A minibinder for a cyanobacterial transcriptional regulator

The target was a transcriptional regulator from Cyanobacteriota, possibly a single domain of it.

Target sequence: MKEMKMPTSDSYRESLIESLKDAEHAGGFIGAILEEKDPEPALLRNAIRKVIEARIRMNALSESAKEHHEKLDKMLTESGGSEIYCLVELLEALGFKLEITVADPEWSADSESTDFGESELSPEPANL

Starting binder sequence: MSEEEIKINAKNFEIEVKDGVLRVKSKDGEIDYKEVAEAIKKYIEKMSGSILEVIFKKLLELLAMLFEFVKEVLPGVEIVIKYVEEN

Co-folded model of the target and the binder:
């Protein structure tokens, strides 16, 4: 029997970071935080840091990604992220929604078999 | 013909939305994020009803930063901005 650690706040944090290794889940995590109505500004910065930590543990963080993270983290640290939440508020007021999703989001819950790609998608249904 | 091109020309940046692609180009090569935040707050307060060209000024520089972060950090994931009506 291996030694079991009792669940703690640190154990919860480790479990969260492990789940954030999945890129789609990490995108959804960030997206949900951006939709918070009354967020603490540090919430976004801490979420971004956890996503980055997950990528680091996977040895999957490129130099370009590090540079982009550093710029974003500096802004979030200096302003608490108010600019980003202002952006989200503005987009929502204009009828737009910012989503973080898979790169091919043709997915629709209602159009099950009908297919996104059936007749309207194909530019040349005959043989490509 | 109707490319639905949006062009916003400001002192320090230019924003173009074309074919669903957002581009932000700095005219000076430097953008102060505090200035962007102030501009966004000001436009939000003033622009509650009228919007397209002006809303994209400094706002889109922040979008570009967030876009690049997600693209570089999360493979196979991207940010999409959709026009969404009330459910």
């Amino acid at each position: 029997m291996k030694e079991m650690k009792m669940p703690t706040s640190d154990s919860y944090r480790e479990s969260l970071i492990e789940s954030l290794k999945d890129a789609e889940h990490a995108g959804g995590f960030i997206g949900a935080i951006l939709e918070e109505k009354d967020p603490e500004p540090a919430l976004l910065r801490n979420a971004i840091r956890k996503v980055i930590e997950a990528r680091i543990r996977m040895n999957a963080l490129s130099e370009s990604a590090k540079e982009h993270h550093e710029k974003l983290d500096k802004m979030l640290t200096e302003s608490g992220g108010s600019e980003i939440y202002c952006l989200v508020e503005l987009l929502e007021a204009l009828g737009f929604k910012l989503e973080i999703t898979v790169a091919d989001p043709e997915w629709s819950a209602d159009s099950e078999s009908t297919d996104f790609g059936e007749s309207e998608l194909s530019p040349e249904p005959a043989n490509l | 013909m109707s490319e639905e091109e949006i062009k916003i020309n400001a002192k320090n940046f230019e924003i173009e939305v074309k074919d669903g692609v957002l581009r932000v180009k700095s005219k000076d090569g430097e953008i102060d994020y505090k200035e962007v935040a102030e501009a966004i707050k000001k436009y939000i307060e003033k622009m509650s009803g009228s919007i397209l060209e002006v809303i994209f000024k400094k706002l889109l520089e922040l979008l570009a930063m967030l876009f690049e972060f997600v693209k570089e950090v999360l493979p196979g994931v991207e940010i999409v901005i959709k026009y969404v009506e009330e459910n």

All structures and changes in binding described here were computed, and none was checked by experiment.

The first design, L63I+L74K+V84E, altered the binder's second helix and two loop positions. The starting binder, which served as the baseline, could not be placed reliably on the target, so the old residues had no assignable partners. The variant was predicted to bind more weakly. Its placement was also uncertain, leaving the cause unknown.

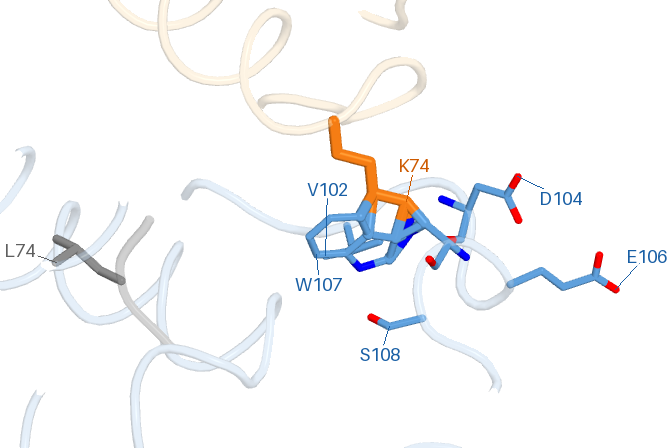
L74K near target Val102, Asp104 and Trp107, with the old binder laid onto the new pose, the old side chain gray, the new one orange and target residues blue. Throughout, dashed lines are the polar contacts of just the one model drawn; the description keeps to bonds found in a majority of the models.

A37I+I51L+L62R enlarged an alanine in the first helix, exchanged a loop isoleucine for its isomer and put a charge in the second helix, all at sites with unknown contacts. Predicted affinity was essentially unchanged, and no dependable binding mode emerged.

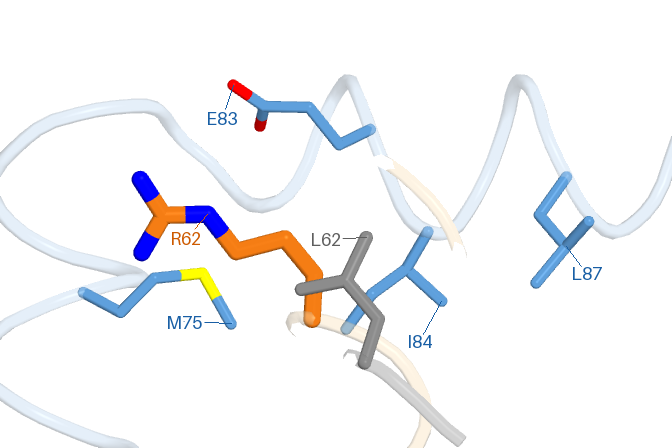
L62R with target Met75, Glu83, Ile84 and Leu87.

V77I+I79Y+I81Y enlarged three aliphatic residues of the fourth strand, whose partners were likewise undefined. Predicted binding stayed about the same, and the added bulk did not settle the binder in place.

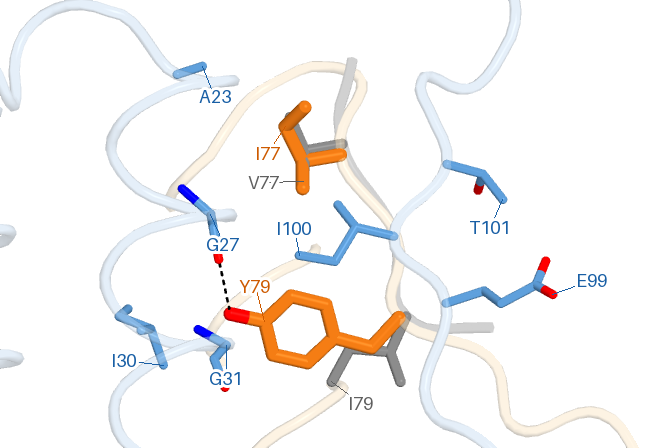
I79Y and V77I with target Ala23, Ile30 and Ile100.

E72A+E78L+V80A removed acidic groups from the second helix and fourth strand and shortened a valine in that strand. Again there were no established contacts to lose. The combination was computed to be neutral, and the complex remained unresolved.

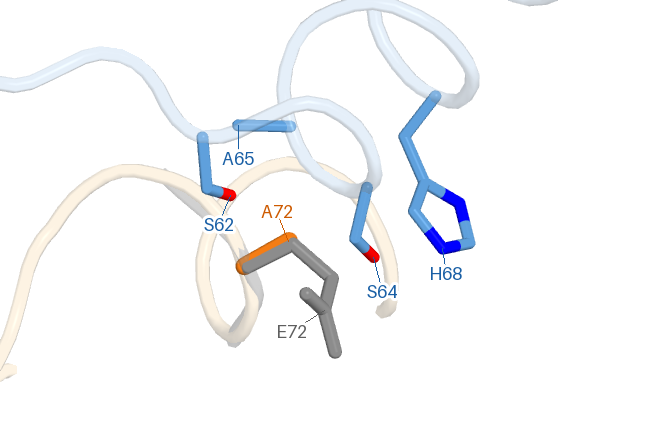
E72A with target Ser64, Ala65 and His68.

I44V+I55L+V77I made conservative exchanges at unplaced residues in both helices and the fourth strand. Predicted affinity hardly moved, and the baseline was retained. This variant did, however, yield interpretable contacts: Ile77 lay against target Ala23, Glu24 and residues 100 to 102, while Val44 grazed target Leu94 and Leu55 found no lasting partner.

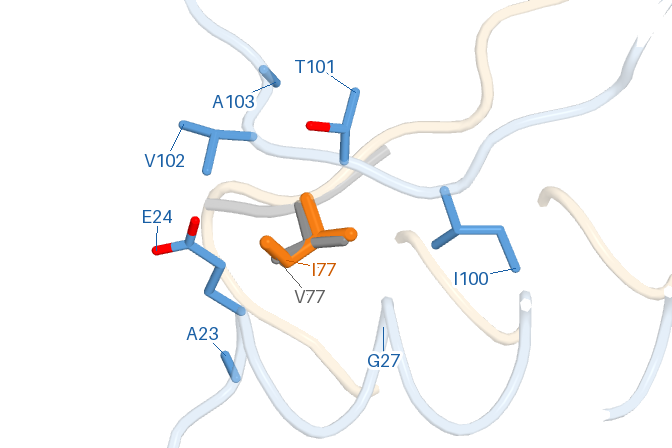
V77I with target Ala23, Glu24, Ile100 and Val102.

I51M+L63M+F69E introduced methionines into a loop and the second helix and replaced a helical phenylalanine with an acid. None of the old residues had a known partner. Predicted binding was weaker, and without a trustworthy model of the complex, contacts offered no explanation.

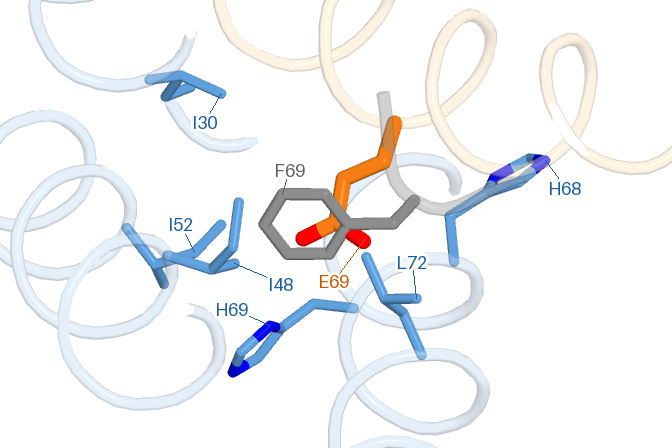
F69E with target Ile48, Ile52 and Leu72.

L62E+F69L+V77Q made two second-helix residues respectively acidic and smaller, and a fourth-strand valine polar, still with no defined contacts. The variant was predicted to bind about as well as the baseline, and its position stayed uncertain.

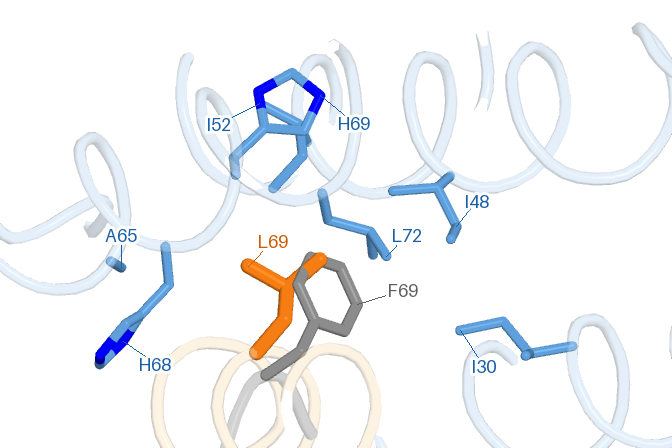
F69L with target Ile48, Ile52, His69 and Leu72.

K7T+I79V+K82R changed one residue in the first strand and two in the fourth, none with an established partner. Predicted affinity increased, and this became the baseline. Val79 rested on target Leu98, while Arg82 formed a backbone hydrogen bond with target Lys97 and a salt bridge with Glu99. Thr7 made no persistent contact. The fourth strand thus paired with a target strand, an arrangement that the neighboring hydrophobic and ionic contacts may have secured.

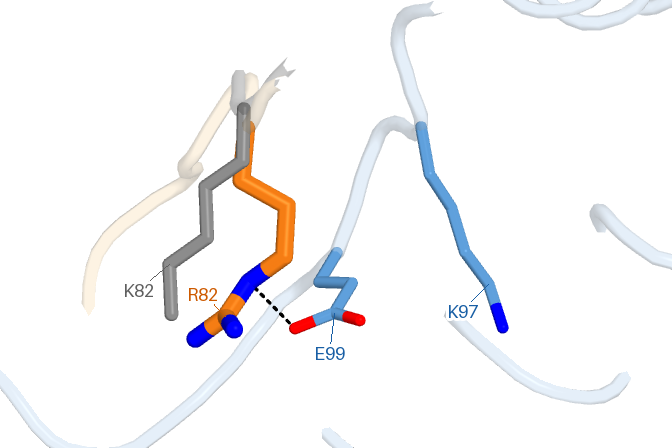
K82R with target Lys97 and Glu99.

E14V+L59S+E85K replaced two glutamates without steady contacts, in the second strand and the terminal loop, together with second-helix Leu59, which lay against target Leu87 and Leu90. The design was predicted to bind more tightly and was carried forward. Ser59 kept contact with target Leu87 and hydrogen-bonded to the backbone of Glu83, while the other new residues stayed clear of the target. The binder also shifted: its first helix gave up contacts with target Tyr85, Cys86 and Glu89 and gained others with Leu91 and Phe96. The smaller serine may have allowed this better seating, although its contribution was not isolated.

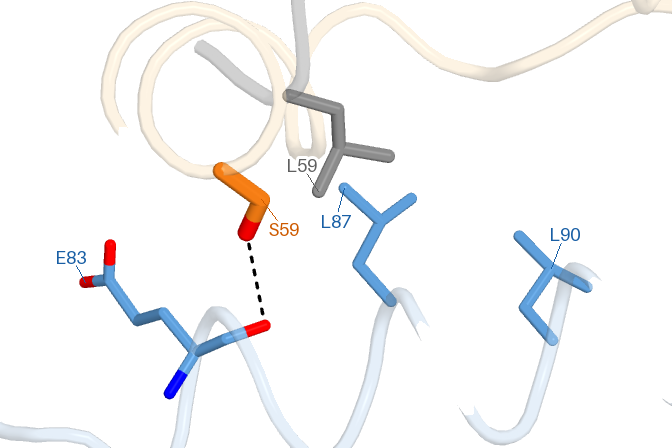
L59S with target Glu83, Leu87 and Leu90.

In K58L+M65Y+V80Y, all three positions belonged to the interface. In the second helix, Lys58 touched target Met75, and Met65 touched Lys71, Leu72 and Met75. Val80 was paired through its backbone with target Glu99. Predicted affinity decreased sharply, and the binder lost its defined placement. Rigid tyrosine rings may have fitted poorly where a flexible methionine and a compact valine had been.

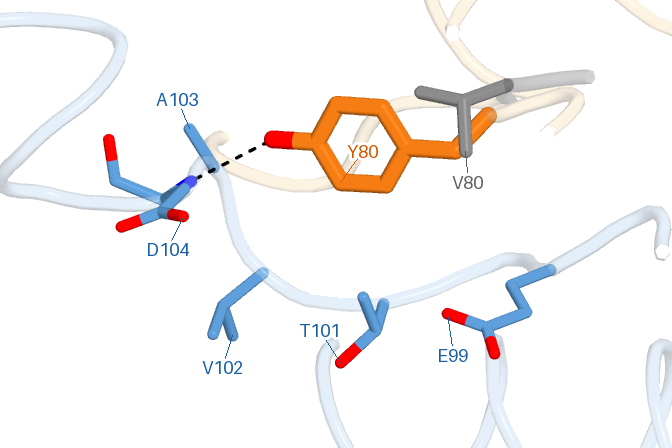
V80Y with target Glu99, Thr101 and Ala103.

L66W+V77Y+Y83M altered second-helix Leu66, which only brushed target Leu34, Leu72 and Ile84, and two fourth-strand residues. Val77 touched target Ala23, Ile100 and Thr101, and Tyr83 touched Gly95 and Phe96. The combination was computed to be unfavorable. Trp66 packed more extensively, reaching target Ile30 and Ile48, and Tyr77 added Glu24 and Val102, but Met83 kept only Phe96. Binder Leu60, Met65 and Pro75 each lost a contact, suggesting that the larger rings filled space at their neighbors' expense.

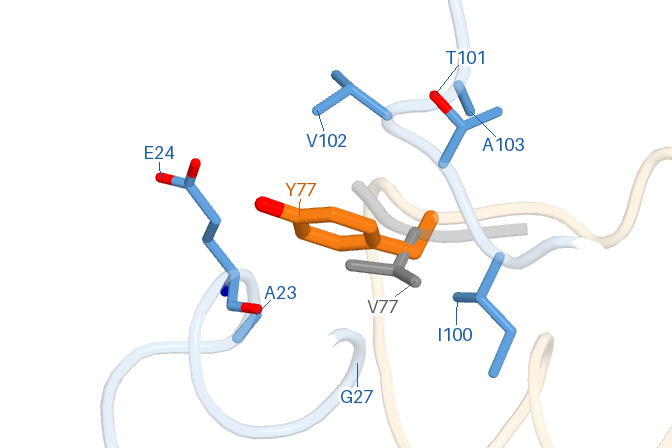
V77Y with target Ala23, Glu24, Ile100 and Val102.

E61K+L74V+Y83K reversed the charge of second-helix Glu61, which lightly touched target Met75. It also shortened loop residue Leu74, which lay on target Ala23 and Ala26, and removed the Tyr83 ring from target Gly95 and Phe96. Predicted binding was much weaker, and no reliable complex remained. A loss of nonpolar packing at both ends of the fourth strand was a plausible cause.

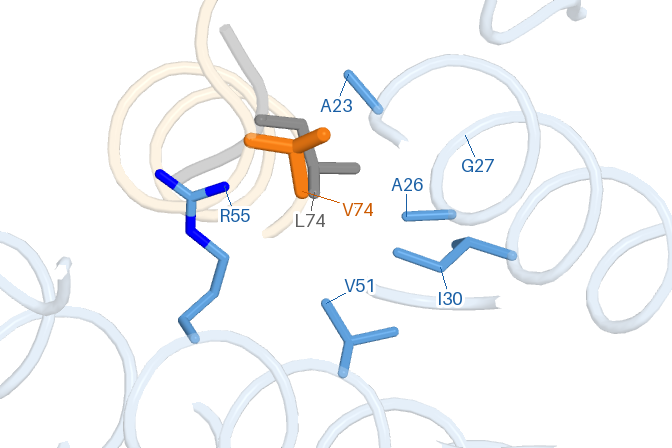
L74V with target Ala23, Ala26 and Ile30.

R23K+L60E+F69Y changed third-strand Arg23, which touched target Trp107, and two second-helix residues. Leu60 contacted target Leu87, and Phe69 sat among Ile48, Ile52, His69 and Leu72. These substitutions were expected to reduce affinity. Lys23 kept its contact, and Tyr69 added target Val51 and a hydrogen bond to the Ile48 backbone. Glu60, however, disengaged, and binder Ser59 lost its hydrogen bond. A carboxylate probably suited the leucine surface poorly, and burying the tyrosine hydroxyl may have cost more than its bond repaid.

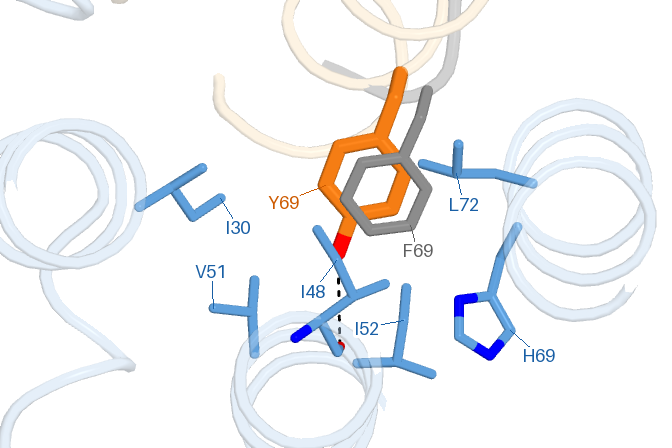
F69Y with target Ile48, Val51, Ile52 and Leu72.

I44R+F56Q+E72K affected both helices. Ile44 packed against target Leu91 and Phe96, Phe56 against Leu90, and Glu72 against His68 while hydrogen-bonding to Ser64. The variant was predicted to bind far more weakly. Neither Arg44 nor Gln56 held on to the target, and Lys72 touched target Ala65 and His68 without the hydrogen bond. The binder shifted, its Leu60 and Leu63 losing contacts. Polar side chains were probably poor replacements against this hydrophobic patch.

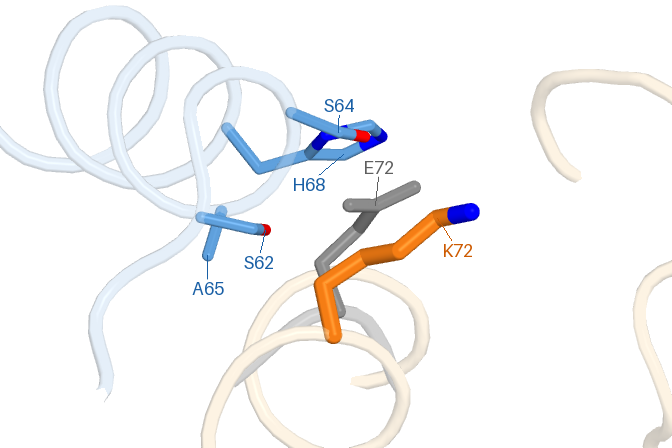
E72K with target Ser64, Ala65 and His68.

S26L+E68V+V77K changed third-strand Ser26, which had no steady partner, second-helix Glu68, which touched target His68, and Val77, beside target Ala23, Ile100 and Thr101. Predicted affinity increased greatly, making this the new baseline. Lys77 preserved the valine's contacts and added a salt bridge to target Glu24. Val68 stayed on the histidine, Leu26 remained out of contact, and binder Tyr33, Glu61 and Leu66 gained packing, although Pro75 left target Ala23. Lysine can pack with its hydrocarbon stem while its tip pairs with an acid, which the isoleucine, glutamine and tyrosine tried here could not do. This offered a likely explanation, though the accompanying substitutions may have contributed.

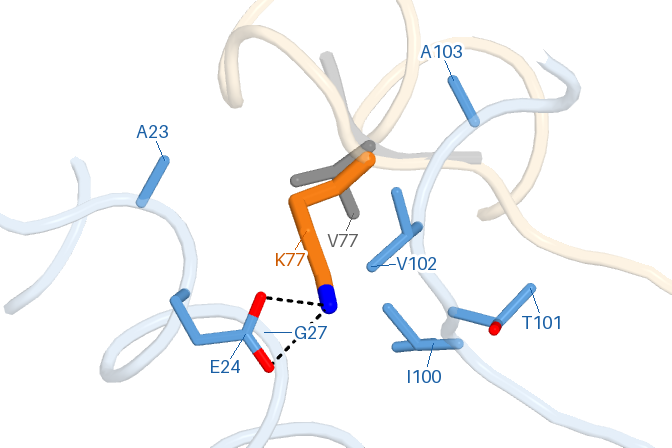
V77K with target Ala23, Glu24, Ile100 and Thr101.

A10K+S50V+I55E involved loop residue Ala10 and second-helix Ile55, neither in steady contact, and loop residue Ser50, which skimmed target Leu94. The combination was computed to be strongly unfavorable, and the binder could no longer be placed reliably. These sparse contacts did not explain the loss, which might have reflected a disturbed binder fold.

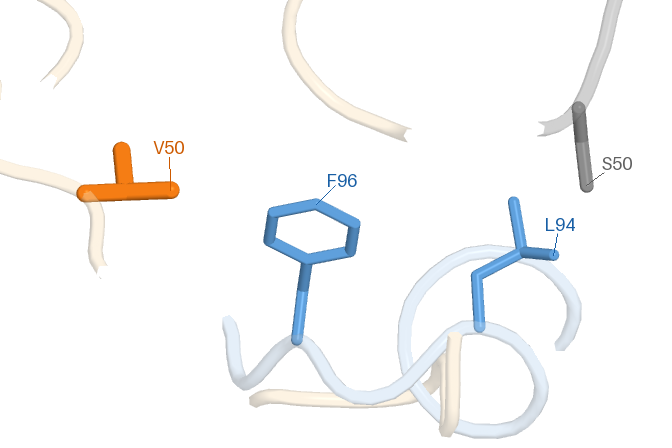
S50V near target Leu94 and Phe96, with the variant laid onto the earlier design's pose.

A10K+V24L+K57D combined the same loop substitution with changes to third-strand Val24, marginally in touch with target Trp107, and second-helix Lys57, which had no lasting partner. Predicted binding was far weaker, again without a defined complex. The shared A10K was a suspect, but it was never tested alone.

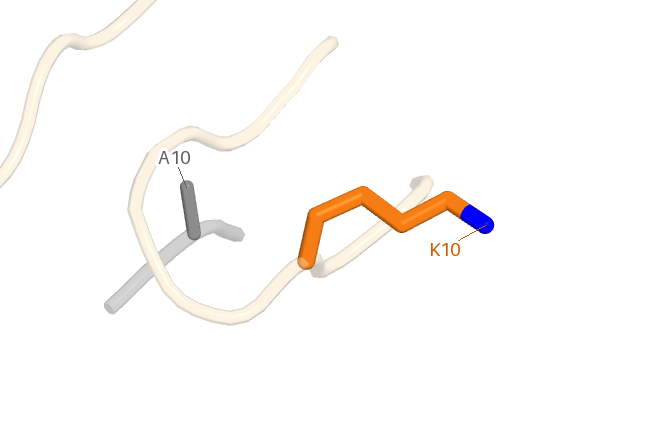
A10K with the variant laid onto the earlier design's pose and no target residue close enough to be drawn.

R23K+K25H+L26F was confined to the third strand, where Arg23 touched target Asp104 and Trp107, Lys25 touched Trp107, and Leu26 had no steady contact. Predicted affinity was little changed, so the baseline stood. Lys23 formed a salt bridge with target Asp104 but left Trp107, His25 stayed on the tryptophan, and Phe26 remained unengaged. The gain and loss may have canceled.

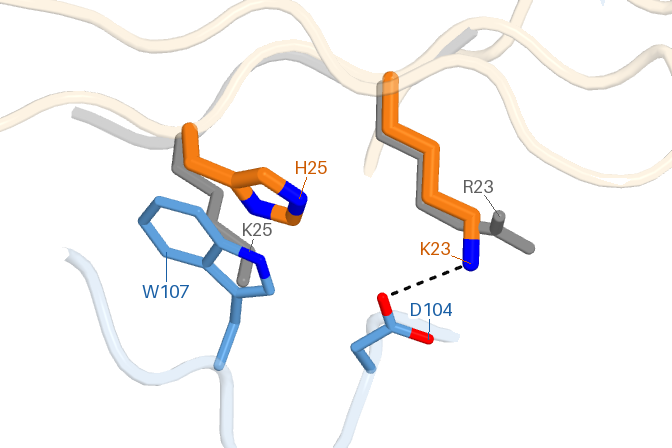
R23K and K25H with target Asp104 and Trp107.

The best design overall carried K7T+I79V+K82R, E14V+L59S+E85K and S26L+E68V+V77K. It had a confidently modelled interface and was predicted to bind far more tightly than the starting binder.

Final binder sequence: MSEEEITINAKNFVIEVKDGVLRVKLKDGEIDYKEVAEAIKKYIEKMSGSILEVIFKKSLELLAMLFVFVKEVLPGKEVVIRYVKEN

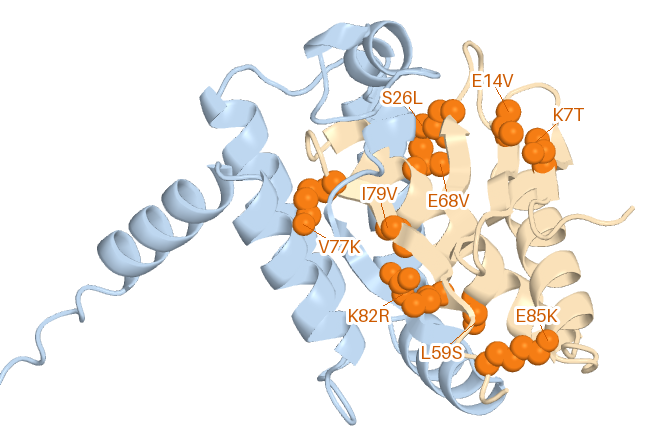
The final complex, with the target pale blue, the binder pale orange and side chains that differ from the start shown as orange spheres.

For this target, the predictions favor a binder strand paired with target residues 95 to 103, alongside a largely hydrophobic helix. On that strand, they favor long basic side chains at 77 and 82, facing target Glu24 and Glu99, compact valines at 79 and 80, and tyrosine at 83 against target Phe96.

In the second helix, the modelled interface uses Leu62, Met65 and Phe69 against target Met75, Leu72, Ile48 and Ile52, and Phe56, Leu60 and Leu63 against Leu87, Leu90 and Leu98. A small polar residue suits position 59, near the target Glu83 backbone. Binder Ile44 covers target Leu91 and Phe96, and Leu74 covers Ala23 and Ala26.

The predictions argue against polar groups at 44, 56 and 60, large rings at 65, 66 and 80, a shorter side chain at 74, loss of the ring at 83, and possibly lysine at 10. Because the substitutions came in groups, each of these preferences remains an inference.